The target is a BLUF domain-containing protein from Polynucleobacter.

Target sequence: MYQLIYVSSAVMNFARPEFMELALHTGARNVKFGITGMLVFKDGSFMQVLEGNEEIIKTLYAKIEVDPRHTLVSVIHEGEISMREYGSWAMTYFNHDTEQYDHIAYPTQVL

Starting nanobody, numbered sequentially along the chain: QVQLQESGGGLVQAGGSLRLSCTTSGFTFDDYTLSWFRQAPGEEREFVGAILAGFDFTYYADSVKGRFTISRDNAKNTFYLQMNSLKTEDTAVYYCAARELGGGKFRKAENYDYWGQGTQVTVSS

Predicted starting complex, target first:
């Protein structure tokens, strides 16, 4: 089991509709590949935690690193873990109108 | 100029609690990773924990997970290390550190640009 955490800066403004579109595509991919963790967007920055099979996570990160929707992509933690810290995939968006995080929860992954 | 200064160290009995403060100036918390490290005599600096302030995300070394908590007060330009259930092996000089968001792995002391001078924590049996 492998965990990777990265941060990045969005190239363009991600308003709520743009984030929701990203969430649909990301969620389907991660369920298919058995990836758990989270993606947070706040104030023009992303943070993502990815947990799953090491080869899958490293392959996915290589694609994420070159995605033109963000820049300044930096791995801030990675390594083997004995068990998942996240039971599913989740996406969060900081909503400045309510000053709260909006959450999109996905079904719990069977490990 | 970015500056950091620790306070709140001291002597405490095993099982006790202590709260460290890191008072900062010259930067905005939300753009930074804020961390605590510690160093026992004759050892290298050891990562204790970090907060990615912009995301309210915390991460802890396994040795302190469940016992230590990092928090912040943006209005006071201060972040904290609450240490509970202290053990004698927690005895060390504690340092706060800061790095711009992204700049490498947050567990690695060499990736931090700004450091406090340290505060001694001594846990007696």
């Amino acid at each position: 089991m492998y965990q990777l955490i990265y941060v990045s800066s969005a190239v363009m403004n991600f308003a709520r509709p743009e984030f929701m579109e990203l969430a649909l595509h990301t969620g389907a991919r991660n369920v298919k590949f058995g990836i758990t963790g989270m993606l947070v967007f706040k104030d023009g920055s992303f943070m993502q935690v990815l947990e799953g099979n090491e080869e899958i996570i490293k392959t996915l990160y290589a694609k994420i690193e070159v995605d033109p929707r963000h820049t300044l992509v930096s791995v801030i933690h990675e390594g083997e873990i004995s068990m998942r810290e996240y039971g599913s995939w989740a996406m969060t968006y900081f909503n400045h109108d309510t000053e709260q995080y909006d959450h999109i929860a996905y079904p719990t992954q069977v490990l | 100029q970015v500056q950091l200064q620790e306070s709140g160290g001291g002597l405490v009995q095993a099982g006790g609690s202590l709260r460290l403060s890191c008072t900062t100036s010259g930067f905005t918390f939300d753009d930074y990773t804020l961390s605590w490290f510690r160093q026992a005599p004759g050892e290298e600096r050891e990562f204790v924990g970090a907060i990615l302030a912009g995301f309210d995300f915390t991460y802890y070394a396994d040795s302190v997970k469940g016992r230590f908590t990092i928090s912040r007060d943006n209005a006071k330009n201060t972040f904290y290390l609450q240490m509970n259930s202290l053990k004698t092996e927690d005895t060390a000089v504690y340092y706060c550190a800061a790095r711009e968001l992204g700049g490498g792995k947050f567990r690695k002391a060499e990736n931090y640009d700004y450091w406090g001078q340290g505060t001694q924590v001594t846990v007696s049996s």

All structures and binding outcomes here are computed predictions, not measurements.

Introduced together into the starting nanobody, F57R and F106Y produce a predicted loss in binding. Phe57 in CDR2 lies against the target's Ile5, Met47 and Val49, while Phe106 in CDR3 rests on target Ile76 and His77. The candidate cannot be placed reliably on the target. A charged arginine on a hydrophobic patch is a plausible cause, but the two changes cannot be separated here.

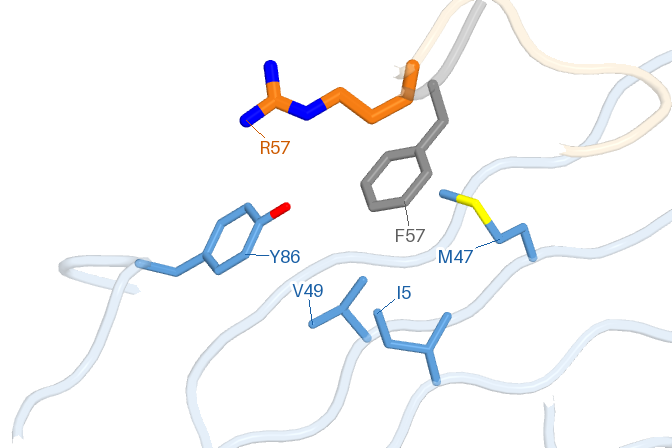
F57R overlaid on the earlier design's pose, with the old side chain gray, the new one orange, and target Ile5, Met47, Val49 and Tyr86 blue. Each close-up shows one of several predicted models, with close polar atoms joined by dashes; only those that persist from model to model count as bonds in the text.

Swapped into the starting design, F55Y and F57M are predicted to impair binding. The binder's Phe55 nestles among target Val40, Ser45, Phe46 and Met47, sharing the methionine with its CDR2 neighbour Phe57. No dependable binding mode emerges. Adding a hydroxyl to one ring and replacing the other with a flexible chain may disrupt their shared hydrophobic surface.

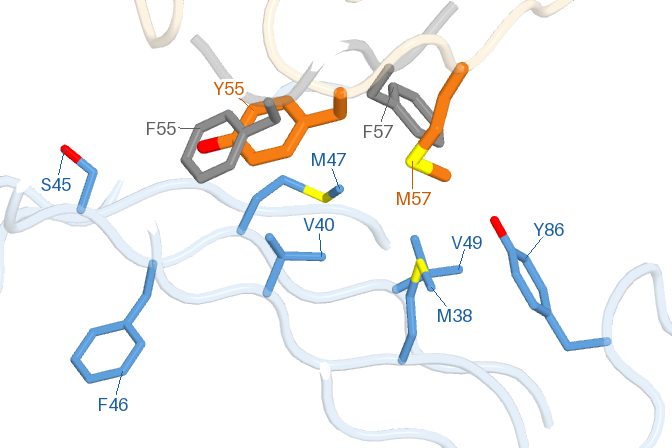
F55Y and F57M beside target Val40, Ser45, Phe46, Met47 and Val49.

The D56E candidate is expected to bind less tightly than the starting design. Asp56, between those two phenylalanines, forms a hydrogen bond with target Tyr101. Glutamate keeps the charge but carries it one carbon farther out, which may spoil that geometry in this setting, though the new complex is too uncertain to tell.

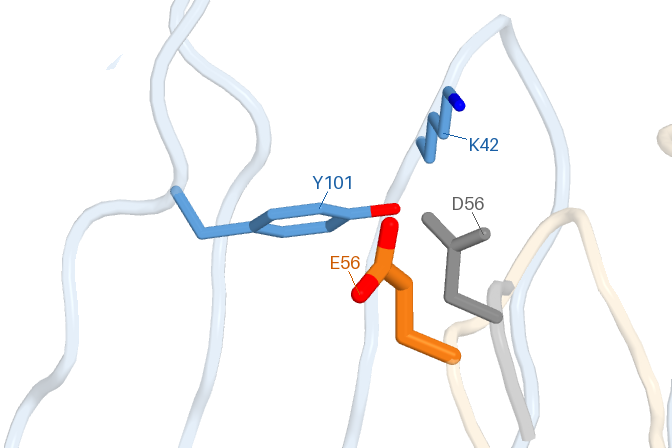
D56E with target Lys42 and Tyr101.

After D56M, the binder shows a computed loss in affinity, and its position on the target is unresolved. Methionine lacks the carboxylate, so losing the hydrogen bond to target Tyr101 is a reasonable explanation.

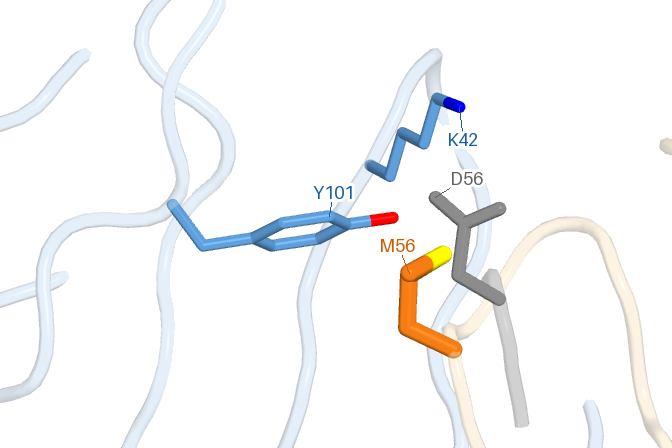
D56M near target Lys42 and Tyr101.

Introduced into the starting design, K105V produces a modelled loss in binding. Lys105 in CDR3 lies along target Ile76 and Glu78 and forms a salt bridge with the latter. The candidate has no trustworthy placement, but short, branched valine presumably gives up both the reach and the charge of lysine.

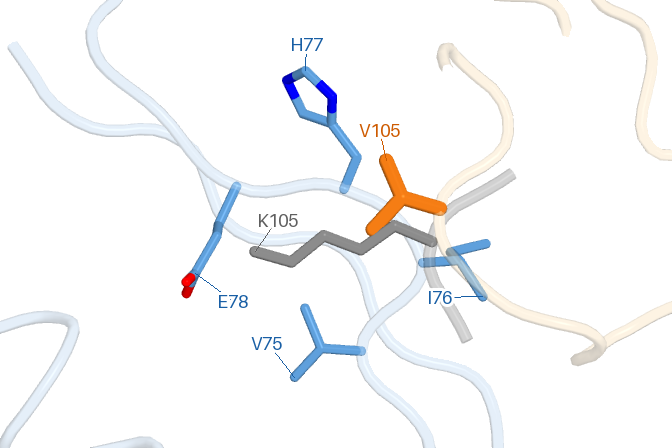
K105V alongside target Val75, Ile76, His77 and Glu78.

Swapped into the starting design, G102N boosts predicted binding. Gly102 in CDR3 makes a backbone hydrogen bond to target Ser74, whereas asparagine only grazes that serine and target Val7. These contacts do not explain the gain. The change is kept, and this candidate becomes the current lead.

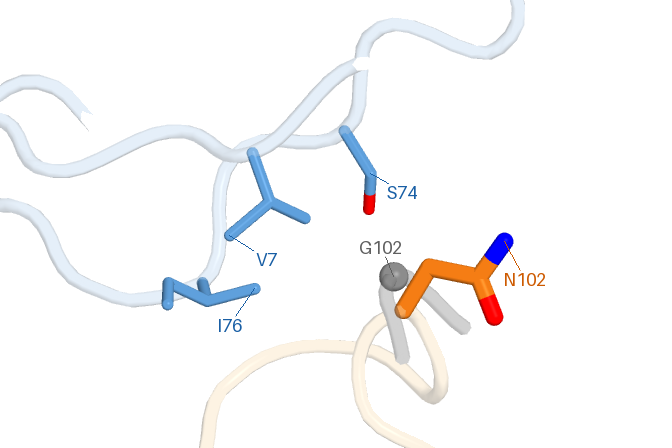
G102N with target Val7, Ser74 and Ile76.

The candidate carrying F55Y as its only new change is predicted to bind less tightly than the current lead. Tyrosine still meets target Val40, Phe46 and Met47, but no longer Ser45. Elsewhere, the binder's Leu52 loses its packing against target Ile76, its Tyr59 comes away from target Ile5, and its Gly54 loses a backbone hydrogen bond to target Lys42. Making room for the hydroxyl seems to disturb much of CDR2.

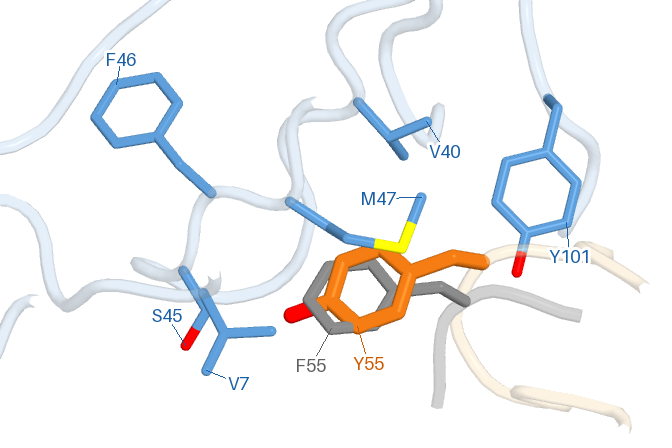
F55Y among target Val40, Ser45, Phe46 and Met47.

After G104W and K105R, the binder shows a large predicted loss in affinity. Gly104 in CDR3 skims target Ser74, Val75 and Ile76, where there may be little room for tryptophan. Arginine preserves the charge that Lys105 offers target Glu78, but has a different shape. No reliable complex is found, and this pair alone cannot assign the blame.

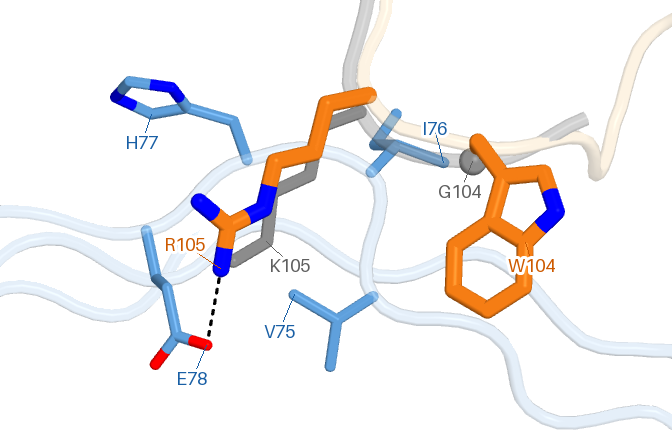
G104W and K105R beside target Val75, Ile76, His77 and Glu78.

Introduced into the current lead, L52I and N102G produce a computed loss in binding. Leu52 in CDR2 contacts target Met47 and Ile76, and isoleucine retains only the latter. The restored Gly102 touches the target lightly, and the binder's Leu101 gains packing against target Val7. Undoing the helpful G102N change could account for the loss, so the cost of isoleucine itself is uncertain.

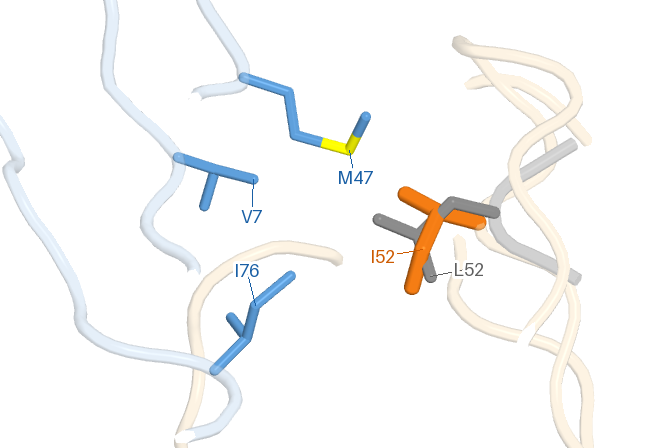
L52I with target Val7, Met47 and Ile76.

Swapped into the current lead, G54Y impairs modelled binding. This CDR2 position keeps its backbone hydrogen bond to target Lys42, and the tyrosine also leans on that lysine and hydrogen bonds to its backbone. The binder's Tyr59 gains a hydrogen bond to target Gln3, while its Leu52 loses packing against target Met47. With so much apparently gained, the contacts give no clear reason for the decline.

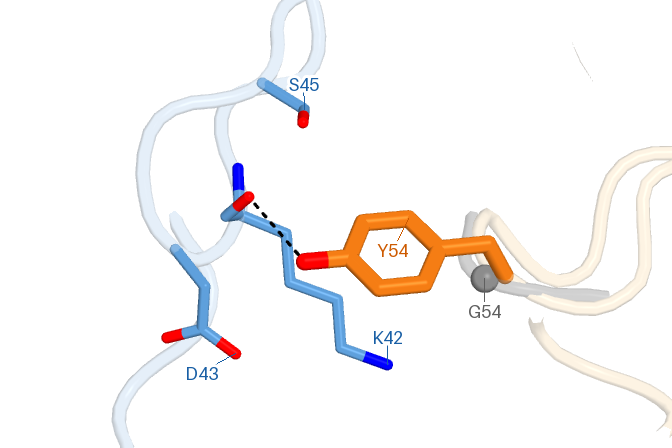
G54Y near target Lys42, Asp43 and Ser45.

The K105G candidate is expected to bind less tightly than the current lead, and it settles into no convincing orientation. Glycine removes the side chain that covers target Ile76 and pairs with target Glu78. Together with the valine result, this suggests that the position needs a substantial side chain.

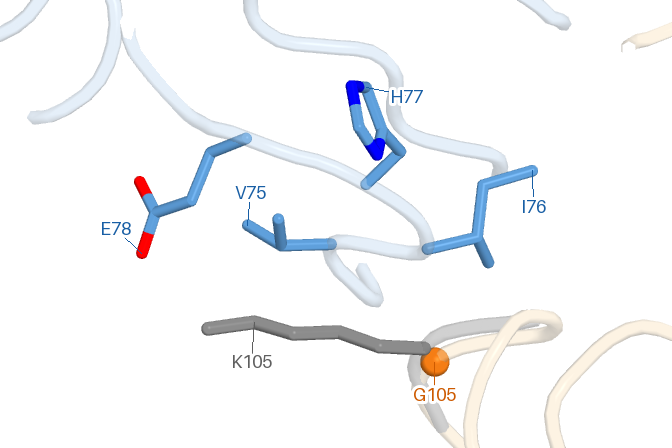
K105G alongside target Val75, Ile76, His77 and Glu78.

After G104I, predicted affinity falls far below that of the current lead. Here a bulky replacement for Gly104 is damaging with Lys105 left intact. The bound arrangement is uncertain, but the loop may pass too close to the target strand around Val75 to fit isoleucine, or may need a backbone shape that favors glycine.

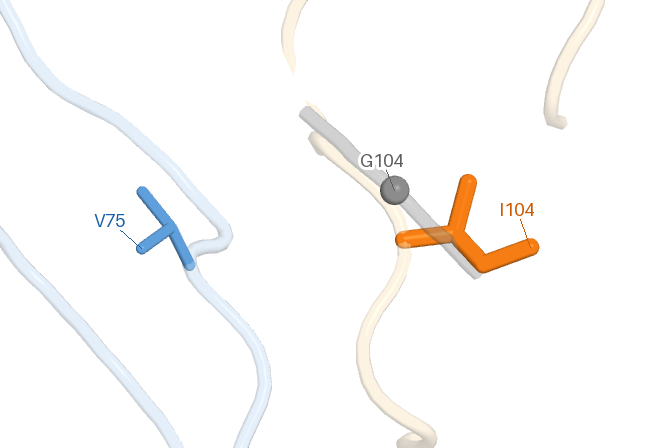
G104I next to target Val75.

Introduced into the current lead, K105F produces essentially no net change in predicted binding. Phenylalanine gives up the salt bridge but still lies against target Ile76 and Glu78, and extends to Val75. Broader packing apparently makes up for the charge, which valine and glycine may be too small to do. The lead keeps Lys105.

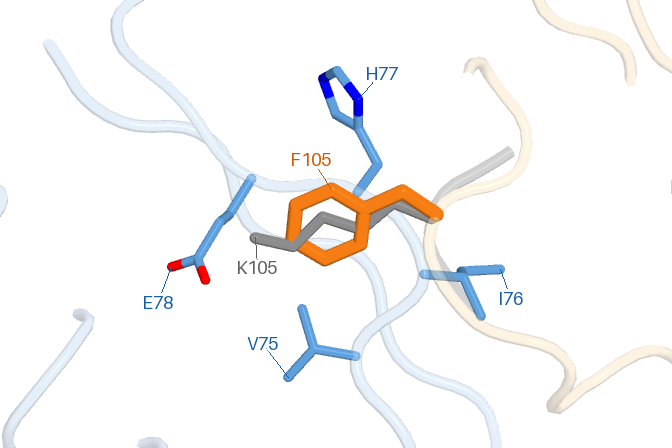
K105F with target Val75, Ile76, His77 and Glu78.

Swapped into the current lead, F55W severely impairs computed binding and leaves no credible docked structure. The indole is probably too large for the site formed by target Val40, Ser45, Phe46 and Met47. Since tyrosine also loses ground, this site appears closely matched to phenylalanine.

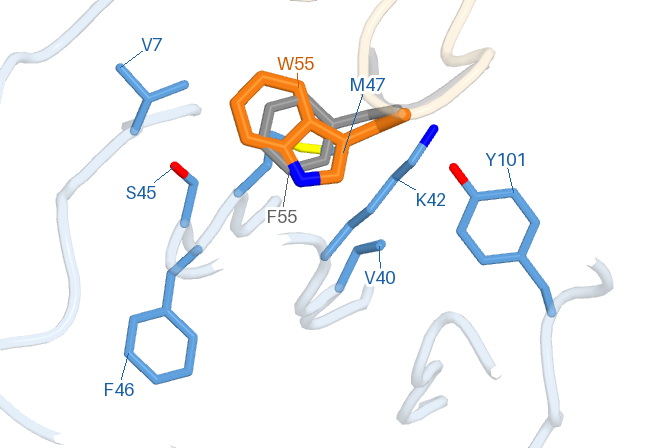
F55W among target Val40, Lys42, Ser45, Phe46 and Met47.

The G54R candidate is predicted to bind far more tightly than the current lead. Arg54 retains the backbone hydrogen bond to target Lys42 and adds one to target Tyr101. Its side chain runs along that lysine and hydrogen bonds to the backbone of target Asp43. A long, flexible chain tipped with hydrogen bond donors seems to suit this target loop better than a rigid tyrosine ring, and the positive charge may help near the aspartate. This candidate takes the lead, carrying G54R and G102N.

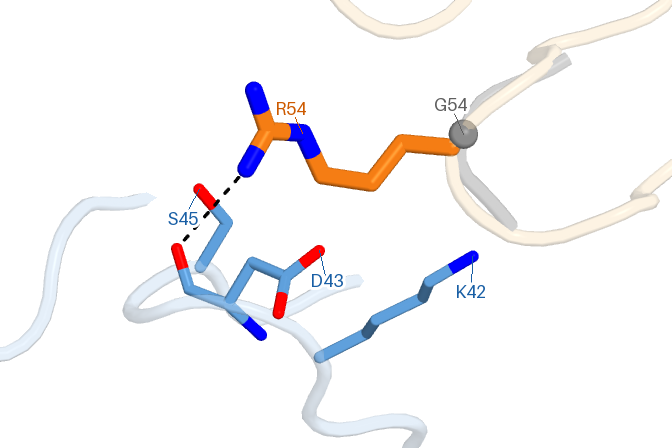
G54R near target Lys42, Asp43 and Ser45.

After D56E and E100R, the binder shows a predicted gain in affinity over the current lead. Asp56 by now only brushes target Tyr101, and the longer glutamate rests against it. Position 100 in CDR3 has no persistent target contact before or after. The gain comes although the binder's Leu52 loses packing against target Met47 and its Arg54 loses the backbone hydrogen bond to target Lys42. Because D56E alone is unfavorable in the starting design, either the setting created by the earlier changes suits glutamate, or Arg100 helps indirectly, or both. Both changes are carried forward.

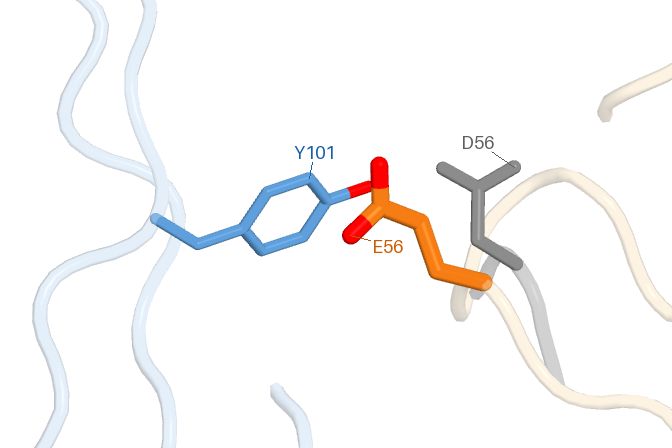
D56E beside target Tyr101.

Introduced into the current lead, R54A and R107H produce a large loss in modelled binding. Ala54 keeps the backbone hydrogen bond to target Tyr101 but loses the side-chain contacts with target Lys42 and Asp43. In CDR3, position 107 makes only glancing contact with target His77 as either residue. Removing Arg54 is the likelier cause, given its earlier benefit, though histidine may contribute.

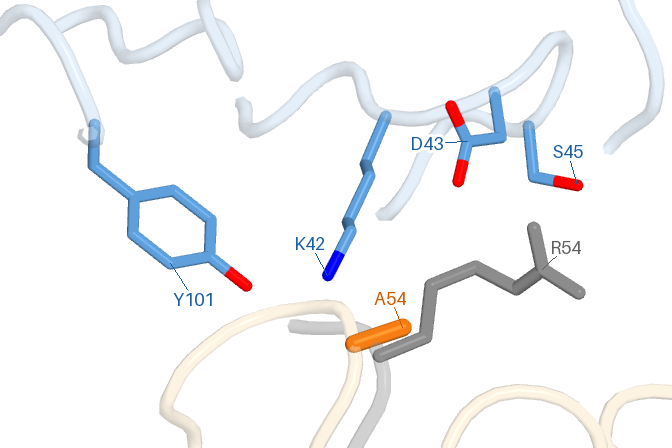
R54A with target Lys42, Asp43, Ser45 and Tyr101.

Swapped into the current lead, L52Y and R107K leave predicted binding about the same. Both firm up marginal contacts, with Tyr52 settling against target Met47 and Ile76, and Lys107 against target His77. Meanwhile the binder's Lys105 loses its packing against target Glu78, which may offset those gains. Neither change is kept.

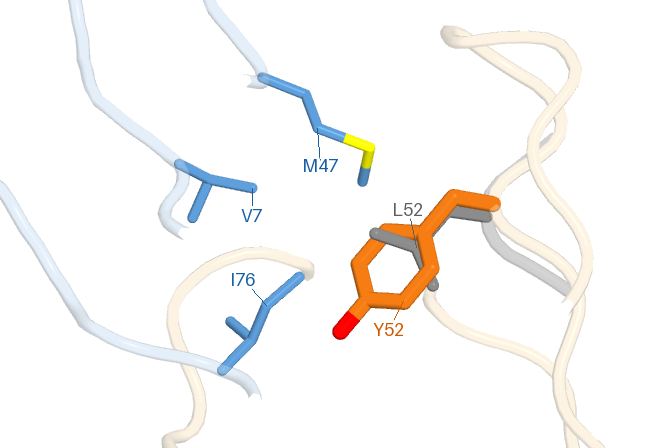
L52Y near target Val7, Met47 and Ile76.

The F106Y candidate is expected to bind far less tightly than the current lead. Tyrosine preserves the backbone-to-backbone hydrogen bond with target Ile76 and the packing against target Ile76 and His77, and the binder's Leu52 even gains contact with that isoleucine. The contacts do not account for the loss, although a hydroxyl shielded from water without a partner could be costly. The result also suggests that F57R need not be solely responsible for the loss in the first candidate.

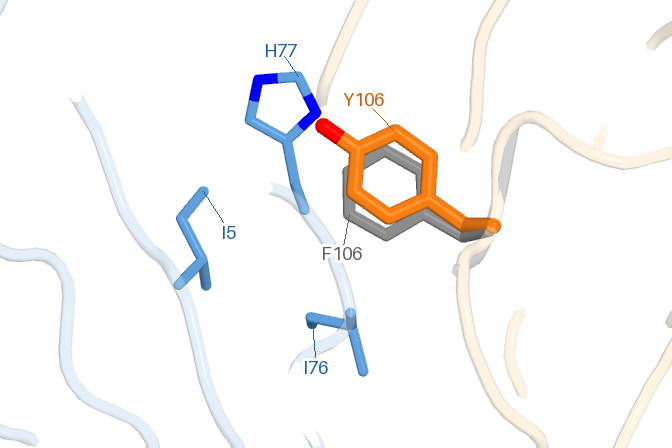
F106Y with target Ile5, Ile76 and His77.

The best design overall carries G54R, D56E, E100R and G102N. It is predicted to bind far better than the starting nanobody, and its interface is modelled with confidence.

Final sequence: QVQLQESGGGLVQAGGSLRLSCTTSGFTFDDYTLSWFRQAPGEEREFVGAILARFEFTYYADSVKGRFTISRDNAKNTFYLQMNSLKTEDTAVYYCAARRLNGGKFRKAENYDYWGQGTQVTVSS

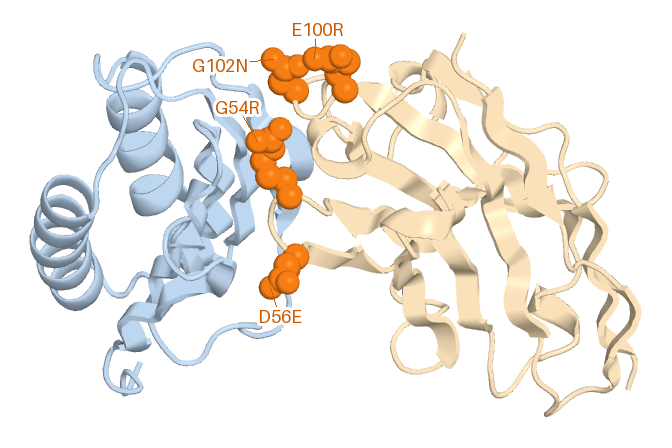
The whole final complex, with the target pale blue, the binder pale orange and the side chains that differ from the start as orange spheres.

The predictions favor a binder that covers the target's hydrophobic strands with plain aromatic rings. The binder's Phe55 sits on target Val40, Ser45, Phe46 and Met47, its Phe57 on target Ile5, Met47 and Val49, and its Phe106 on target Ile76 and His77, with a backbone hydrogen bond to Ile76. The preference for phenylalanine is directly supported at 55 and 106, whereas 57 is changed only in pairs.

Around those rings, the predictions favor side chains with reach. Arginine at binder position 54, engaging the target's Lys42 and Asp43 loop, gives the clearest gain. Position 105 appears to need enough length to cover target Ile76 and Glu78, with lysine and phenylalanine serving about equally. Asn102 helps for reasons the contacts leave open, and Glu56, against target Tyr101, is favored only in the company of Arg54, Arg100 and Asn102. The final model also pairs binder Tyr59 with target His77, and has salt bridges from binder Asp30 to target Lys42 and from framework Lys65 to target Glu85. None of those binder positions is varied, and Asp30 remains near the like charge of target Asp43.

The changes to avoid, on these predictions, are a hydroxyl on the ring at binder position 55 or 106, tryptophan at 55, tyrosine at 54, methionine at 56, a small residue at 105 and a bulky replacement for Gly104.